Interviewer: What surface does this minibinder cover on its target, a DUF1819 family protein from Marinitoga?

The target sequence is: MKYATLSGDRSLLKEVDIVINLLNQEYSLEKIKEKVFEENIFQYNSTSSTKRVFAALKKRLNYIDKELVQIFISASYDTKRAINLYLIMKSNKLMFDFMFEIIREKYLYKNFKLNDFEINKFFEEKKIQIPEISNWSKKTIKRTILEIKKILYDSGILKNKKTMEIQYILIDDSFKRYIISKSDEVFLESMGVSFK

The starting binder is: DDDDDDFDDWDNYDKLFDKPHPEVDTPESVAQHFDLLDRIEKVSATNPKLGRAQLLFDIFLHAKTAEEQQAAYRQASALLAEIEREEA

Modelled complex:
């Protein structure tokens, strides 16, 4: 797992849904690339947006197997959001660290308010500990914080973007069983989901 | 700069995310995008230079001028060539 910026890593649930449906139809990655860039199936006005979004999705694709495709297609909307968050955490070490170190503890101690001091402290510590992050500009960090908050809201973890209130999410049993079968229970824990 | 308002305003972020940048939105940049993406994917997960290559790719993806974009591409491509020789 790699430390990287969240470039183009808004939730992208719509785009993930499109790509998973193409995978279910047995389209090759090469054909999917053609649809994204030549047919503009994500419907962006800017090639720069399409490039950023596809780079993010390509990382998530590495963690989408045939079983997960089937679970996603039949999943509730809340579960699709959780699957997408799982893929983001699998593909981005910084997002996983934030979920495990900050969000998981919010659920454990039932402290359902996320505040800017905690977020800033998290990044100050990561800049010291992680060589890849130590060289990030102030602007890169601010953009990354905004992207994390947006992901949390779009995934259902944040109830309200202004108050930064954390809430429980509901997911389908089929996704819970999938995570357990992969020995990935830490991701359920990080999302505040009971798995017994 | 307007950093505080831009970073705290999700609606403003969404508007700016898809703003066209004709200087960098070229067919050549799409080919460069796939070149970097495919090469980064092949780098060993434990390679100490991987993080720098990913940062240069991020700079390429966010560049707003052709000069910035092409400088990032050249630097990323050169670093990846070095990695590829070492891992061969």
């Amino acid at each position: 797992m790699k430390y990287a910026t969240l470039s183009g890593d808004r939730s992208l649930l719509k785009e993930v849904d499109i790509v998973i449906n193409l995978l279910n139809q047995e389209y090759s990655l090469e054909k999917i690339k053609e649809k994204v860039f030549e047919e503009n199936i994500f419907q962006y006005n800017s090639t720069s947006s399409t490039k950023r979004v596809f780079a993010a999705l390509k990382k998530r694709l590495n963690y989408i197997d045939k079983e997960l495709v089937q679970i996603f297609i039949s999943a509730s909307y809340d579960t699709k959001r959780a699957i997408n968050l799982y893929l983001i955490m699998k593909s981005n070490k910084l997002m996983f660290d934030f979920m495990f170190e900050i969000i998981r503890e919010k659920y454990l101690y039932k402290n359902f308010k996320l505040n800017d001091f905690e977020i800033n402290k998290f990044f100050e510590e990561k800049k010291i500990q992680i060589p890849e992050i130590s060289n990030w500009s102030k602007k890169t960090i601010k953009r990354t914080i905004l992207e994390i908050k947006k992901i949390l809201y779009d995934s259902g973890i944040l109830k309200n973007k202004k108050t930064m209130e954390i809430q429980y999410i509901l997911i389908d049993d089929s996704f819970k069983r999938y995570i357990i079968s992969k020995s990935d229970e830490v991701f359920l824990e990080s999302m505040g989901v009971s798995f017994k | 700069d307007d950093d505080d308002d831009d970073f705290d305003d999700w609606d403003n972020y969404d508007k700016l995310f898809d703003k066209p940048h004709p200087e960098v939105d070229t067919p050549e940049s799409v080919a460069q995008h796939f070149d970097l993406l495919d090469r980064i994917e092949k780098v060993s997960a434990t390679n100490p230079k991987l993080g720098r290559a990913q940062l240069l790719f991020d700079i390429f993806l966010h560049a707003k001028t052709a000069e910035e974009q092409q400088a990032a591409y050249r630097q990323a491509s050169a670093l990846l060539a070095e990695i590829e020789r070492e891992e061969a």

Designer: It covers several helices and neighboring loops, where lysines and arginines lie among hydrophobic patches and small polar residues. The structures and binding effects, however plausible, are computed rather than measured.

Interviewer: In the binder's first helix, W10 lies against target L146, K149, K150, Y153 and K161. Does W10Y improve binding?

Designer: No, predicted binding is about the same, so the baseline stays. Tyrosine keeps only the contacts with L146 and K150, which suggests that a smaller aromatic ring covers the essential part of this patch.

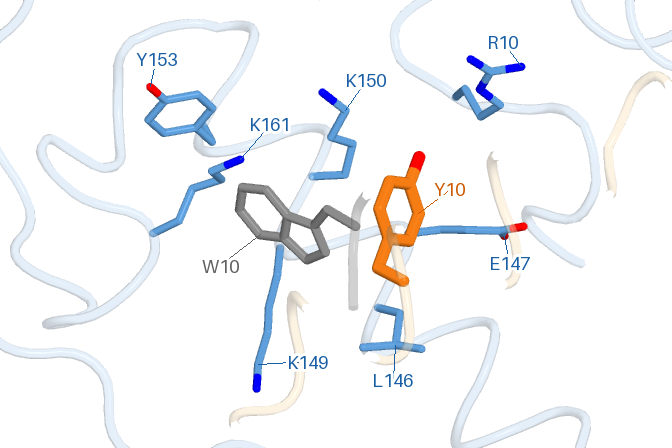
W10Y, with the old side chain gray, the new one orange, and target residues including L146, K150 and Y153 blue. Only one of the repeated predictions is pictured each time, with dashes for its possible hydrogen bonds; a bond that most other predictions lack is treated as absent in the text.

Interviewer: H33, in the binder's second helix, touches target F37, K51 and F54 and hydrogen-bonds to the K51 backbone. Is the effect of H33F positive, negative or null?

Designer: Strongly positive in the predictions, and this mutant becomes the baseline. Phenylalanine gives up the hydrogen bond, keeps those neighbors and adds target A55. Nearby, binder D25 gains a hydrogen bond to target T47, while binder V24 loses one to K51. This largely hydrophobic patch probably prefers a nonpolar side chain.

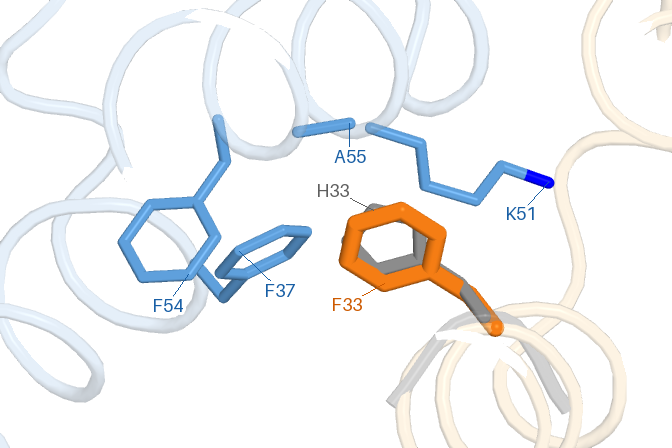
H33F beside target F37, K51, F54 and A55.

Interviewer: H62, in the binder's third helix, rests against target S7 and R52. How would H62W change engagement?

Designer: It is predicted to strengthen engagement, and it joins H33F in the baseline. Tryptophan retains those contacts, hydrogen-bonds to S7 and reaches target R143. Its broad ring likely suits the flat arginine groups while also offering a hydrogen-bond donor.

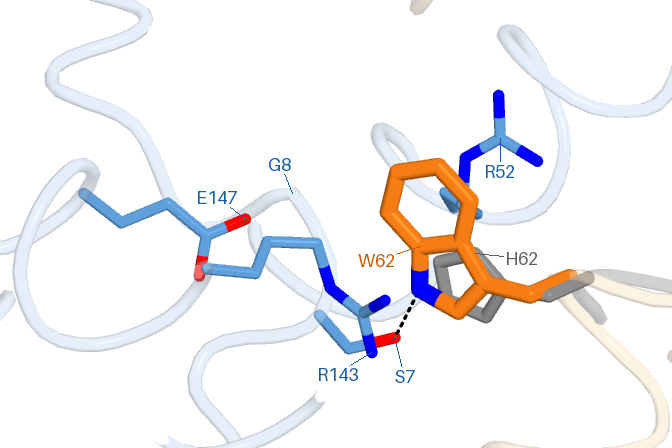
H62W with target S7, R52 and R143.

Interviewer: Along that helix, binder D58 hydrogen-bonds to target T5 and S7 and forms a salt bridge with R143. Would D58H be a gain or a loss?

Designer: A predicted loss, so aspartate stays. Histidine still bonds to T5 but loses S7 and R143. A new hydrogen bond from binder Q54 to the backbone of target Y3 apparently cannot make up for the missing carboxylate.

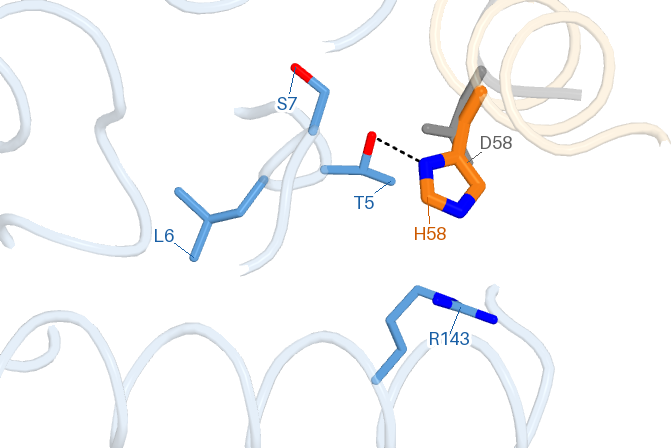
D58H with target T5, S7 and R143.

Interviewer: Binder D18, in the first helix, touches target Y44 and hydrogen-bonds to N45, S49 and the backbone of N45 and S46. Is D18G an improvement?

Designer: No, it is a computed regression and is dropped. Glycine only grazes N45, S46 and S49. Losing the hydrogen-bond network is the likely cost, and glycine's flexibility may also loosen the helix.

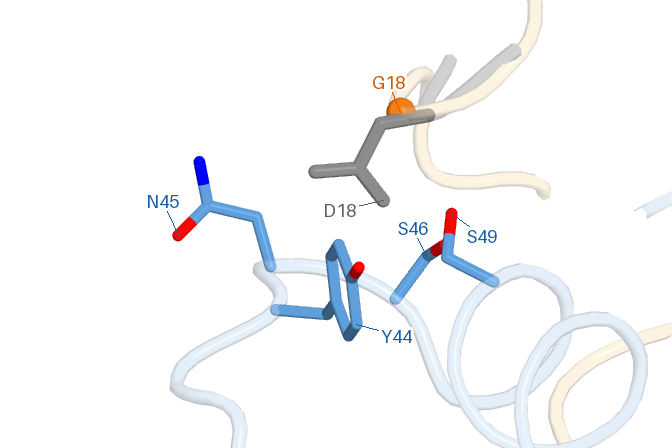
D18G beside target Y44, N45, S46 and S49.

Interviewer: V43, in a binder loop, just brushes target K2. What effect does V43Q have on affinity?

Designer: Essentially none is predicted, and the baseline stands. Glutamine also just brushes K2, while elsewhere binder L55 meets target W136. Position 43 seems too peripheral to matter much.

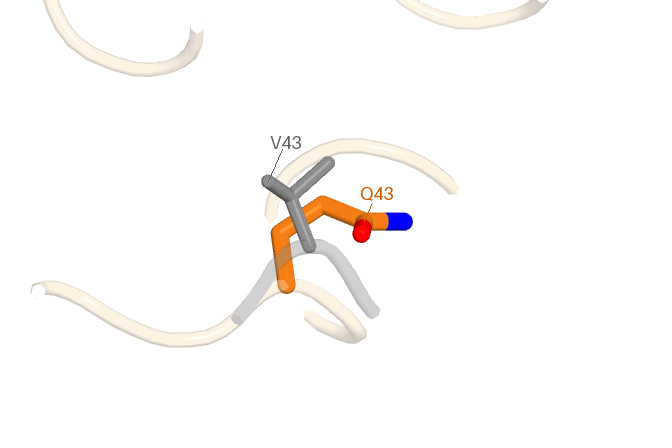
V43Q, with no target residue close enough to be drawn.

Interviewer: Back at binder W10, which spans the target patch around L146 and K150, how would W10T change engagement?

Designer: It weakens modelled engagement, so tryptophan remains. Threonine keeps only a faint contact with target K161, and binder D58 loses its salt bridge to target R143. Since tyrosine is tolerated, the likely requirement is a side chain large enough to reach L146 and K150.

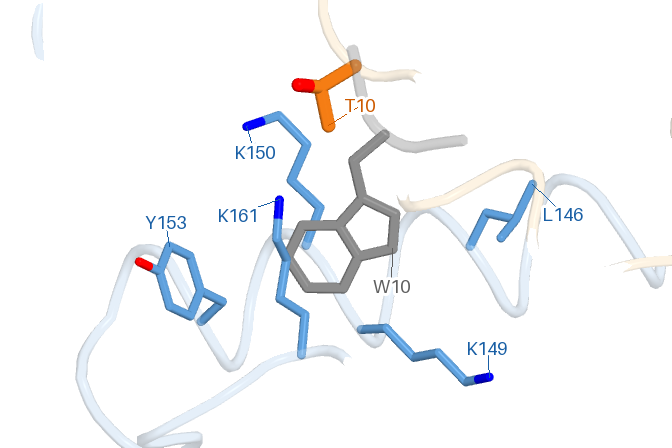
W10T with target L146, K149, K150, Y153 and K161.

Interviewer: Binder F33 now sits among target F37, K51, F54 and A55. Would F33M be a gain or a loss?

Designer: Neither, by prediction, and F33 is kept. Methionine holds F37 and K51 but not F54 or A55, while binder V24, S29 and V30 gain interactions with K51. Those may compensate, and nonpolar character appears to matter more here than an aromatic ring.

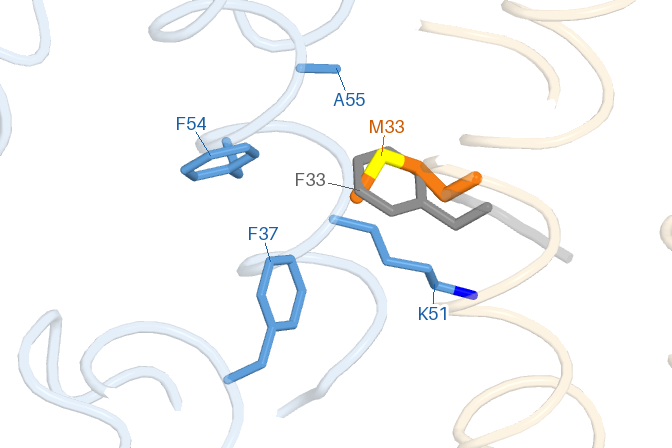
F33M among target F37, K51, F54 and A55.

Interviewer: L61, in the binder's third helix, nestles against target K51 and R52, with a backbone hydrogen bond to R52. Does L61F improve binding?

Designer: No, predicted binding is far worse, so leucine stays. Phenylalanine touches the same residues, but the backbone bond disappears. The rigid, bulkier ring may fit poorly, though the contacts alone don't explain so large a drop.

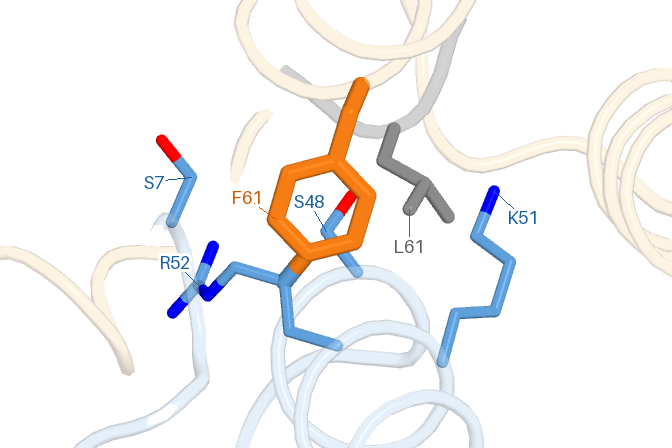
L61F with target S7, S48, K51 and R52.

Interviewer: Y13, in the binder's first helix, contacts target R10, R143, L146, E147 and K150 and hydrogen-bonds to E147. Is Y13F positive, negative or null for affinity?

Designer: Negative, as computed, and the baseline keeps tyrosine. Phenylalanine preserves most of the packing but loses the E147 bond and the R143 contact. The edit removes only a hydroxyl, so that group probably contributes through its bond to the glutamate.

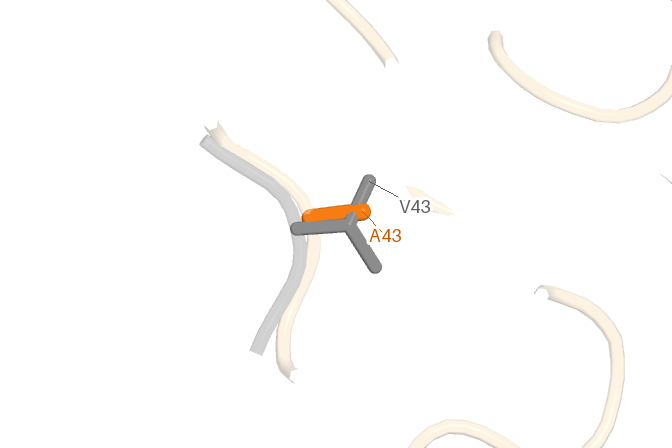
Y13F with target R10, R143, L146, E147 and K150.

Interviewer: D25, in a binder loop, hydrogen-bonds to target S46, T47 and S48, including the S48 backbone. How would D25K change engagement?

Designer: It greatly weakens predicted engagement and is not carried forward. Lysine finds no lasting partner, and binder F17 loses its packing against target S49 and its backbone bond to R52. Aspartate likely caps the start of a target helix, where backbone amides and nearby hydroxyls welcome a short, negative acceptor. Lysine is long, positive and a donor.

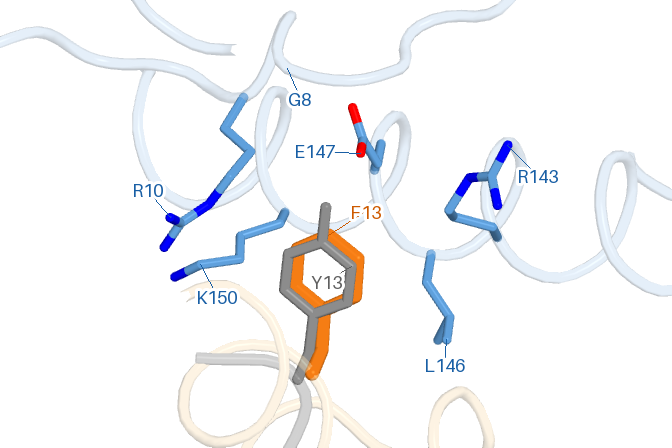
D25K beside target S46, T47 and S48.

Interviewer: Returning to binder D58 and its links to target T5, S7 and R143, would D58Q be a gain or a loss?

Designer: A loss in the predictions, so D58 remains. Glutamine merely skims T5. Both histidine and glutamine can form hydrogen bonds, yet neither holds S7 or R143, which suggests that aspartate's charge and compact shape matter beyond polarity.

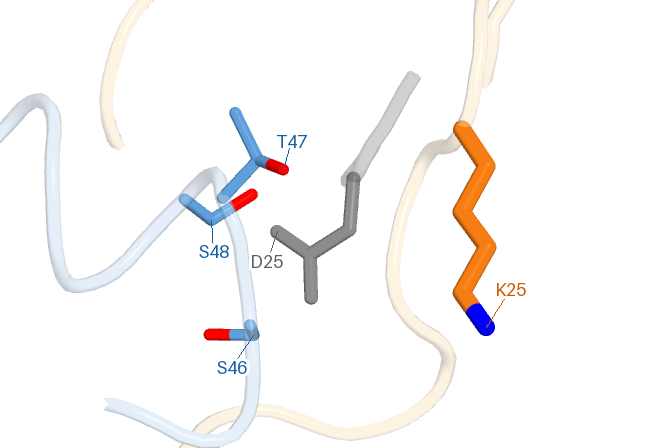
D58Q with target T5, S7 and R143.

Interviewer: E41, in the binder's second helix, forms a salt bridge with target K58. Is E41F an improvement?

Designer: No, binding is expected to be neither better nor worse, and glutamate stays. Phenylalanine lies along target K58 and K59, so contact with their hydrocarbon stems may offset the lost charge pair.

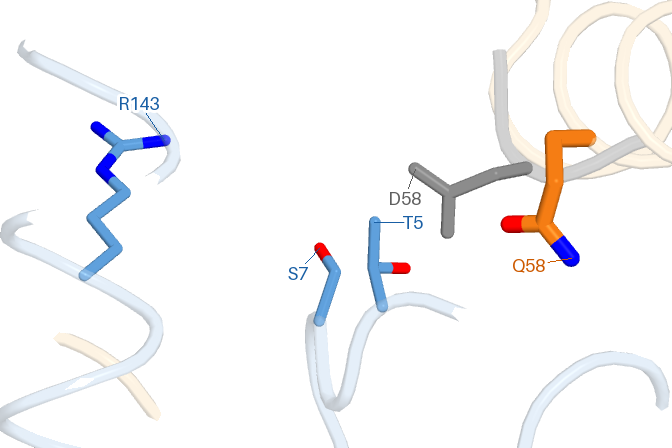
E41F with target K58, K59 and N62.

Interviewer: At binder V43 again, with its glancing contact to target K2, is V43A positive, negative or null?

Designer: Null for predicted affinity, leaving the baseline as it is. Alanine makes no persistent target contact. Together with the glutamine mutant, this suggests that the position contributes little.

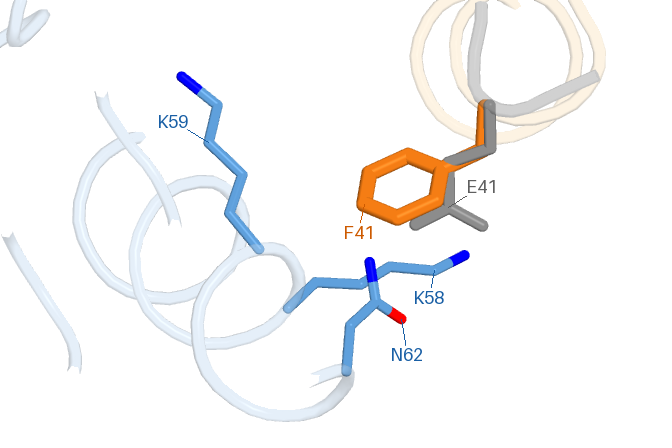
V43A, with no target residue near enough to show.

Interviewer: V30, in the binder's second helix, leans on target F37. How would V30M change engagement?

Designer: It leaves modelled engagement about unchanged, so valine is retained. Methionine keeps F37 and also reaches target K51. The cost of ordering a flexible side chain may cancel the added contact.

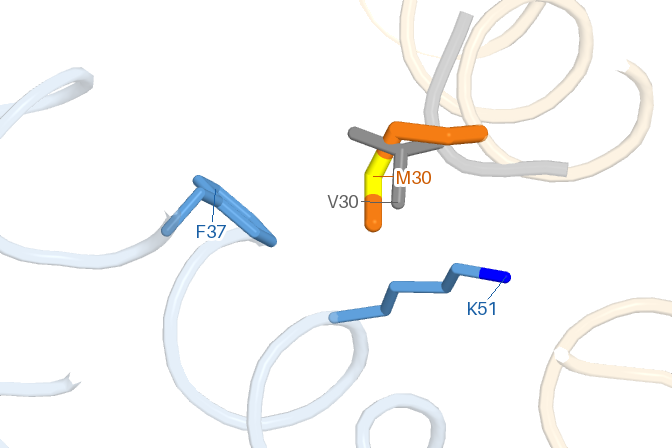
V30M beside target F37 and K51.

Interviewer: Which design is best overall?

Designer: H33F+H62W, which is predicted to bind far better than the start, with a confidently modelled interface.

Its sequence is: DDDDDDFDDWDNYDKLFDKPHPEVDTPESVAQFFDLLDRIEKVSATNPKLGRAQLLFDIFLWAKTAEEQQAAYRQASALLAEIEREEA

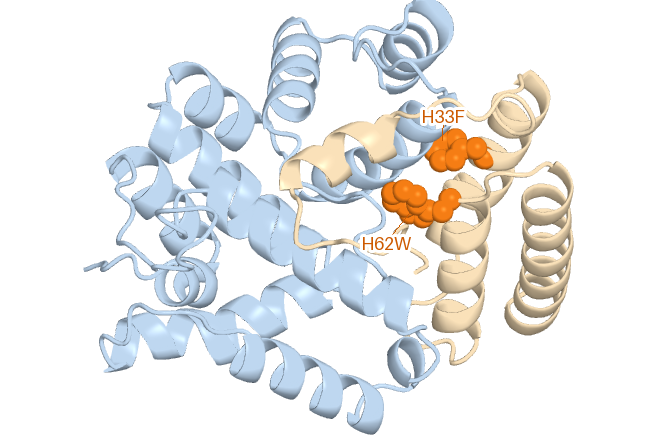
The whole final complex, with the target pale blue, the binder pale orange and the H33F+H62W side chains as orange spheres.

Interviewer: So what does this target want from a binder?

Designer: The predictions favor a nonpolar side chain, phenylalanine or methionine, at binder position 33 against target F37 and K51, and tryptophan at 62 beside target S7, R52 and R143. They favor a large aromatic at binder position 10, tyrosine with its hydroxyl at 13, and leucine at 61. Binder F17, F34 and L37 add hydrophobic contact, though no mutant tests them.

They also favor aspartates at binder positions 18, 25 and 58. The first two hydrogen-bond to the target stretch from N45 to S49, and the third links target T5, S7 and R143.

The changes to avoid, on these predictions, are replacing those aspartates, especially with lysine at 25, shrinking position 10 to threonine, removing the hydroxyl at 13, and putting phenylalanine at 61. Binder positions 30, 41 and 43 tolerate the edits tried, with no predicted gain.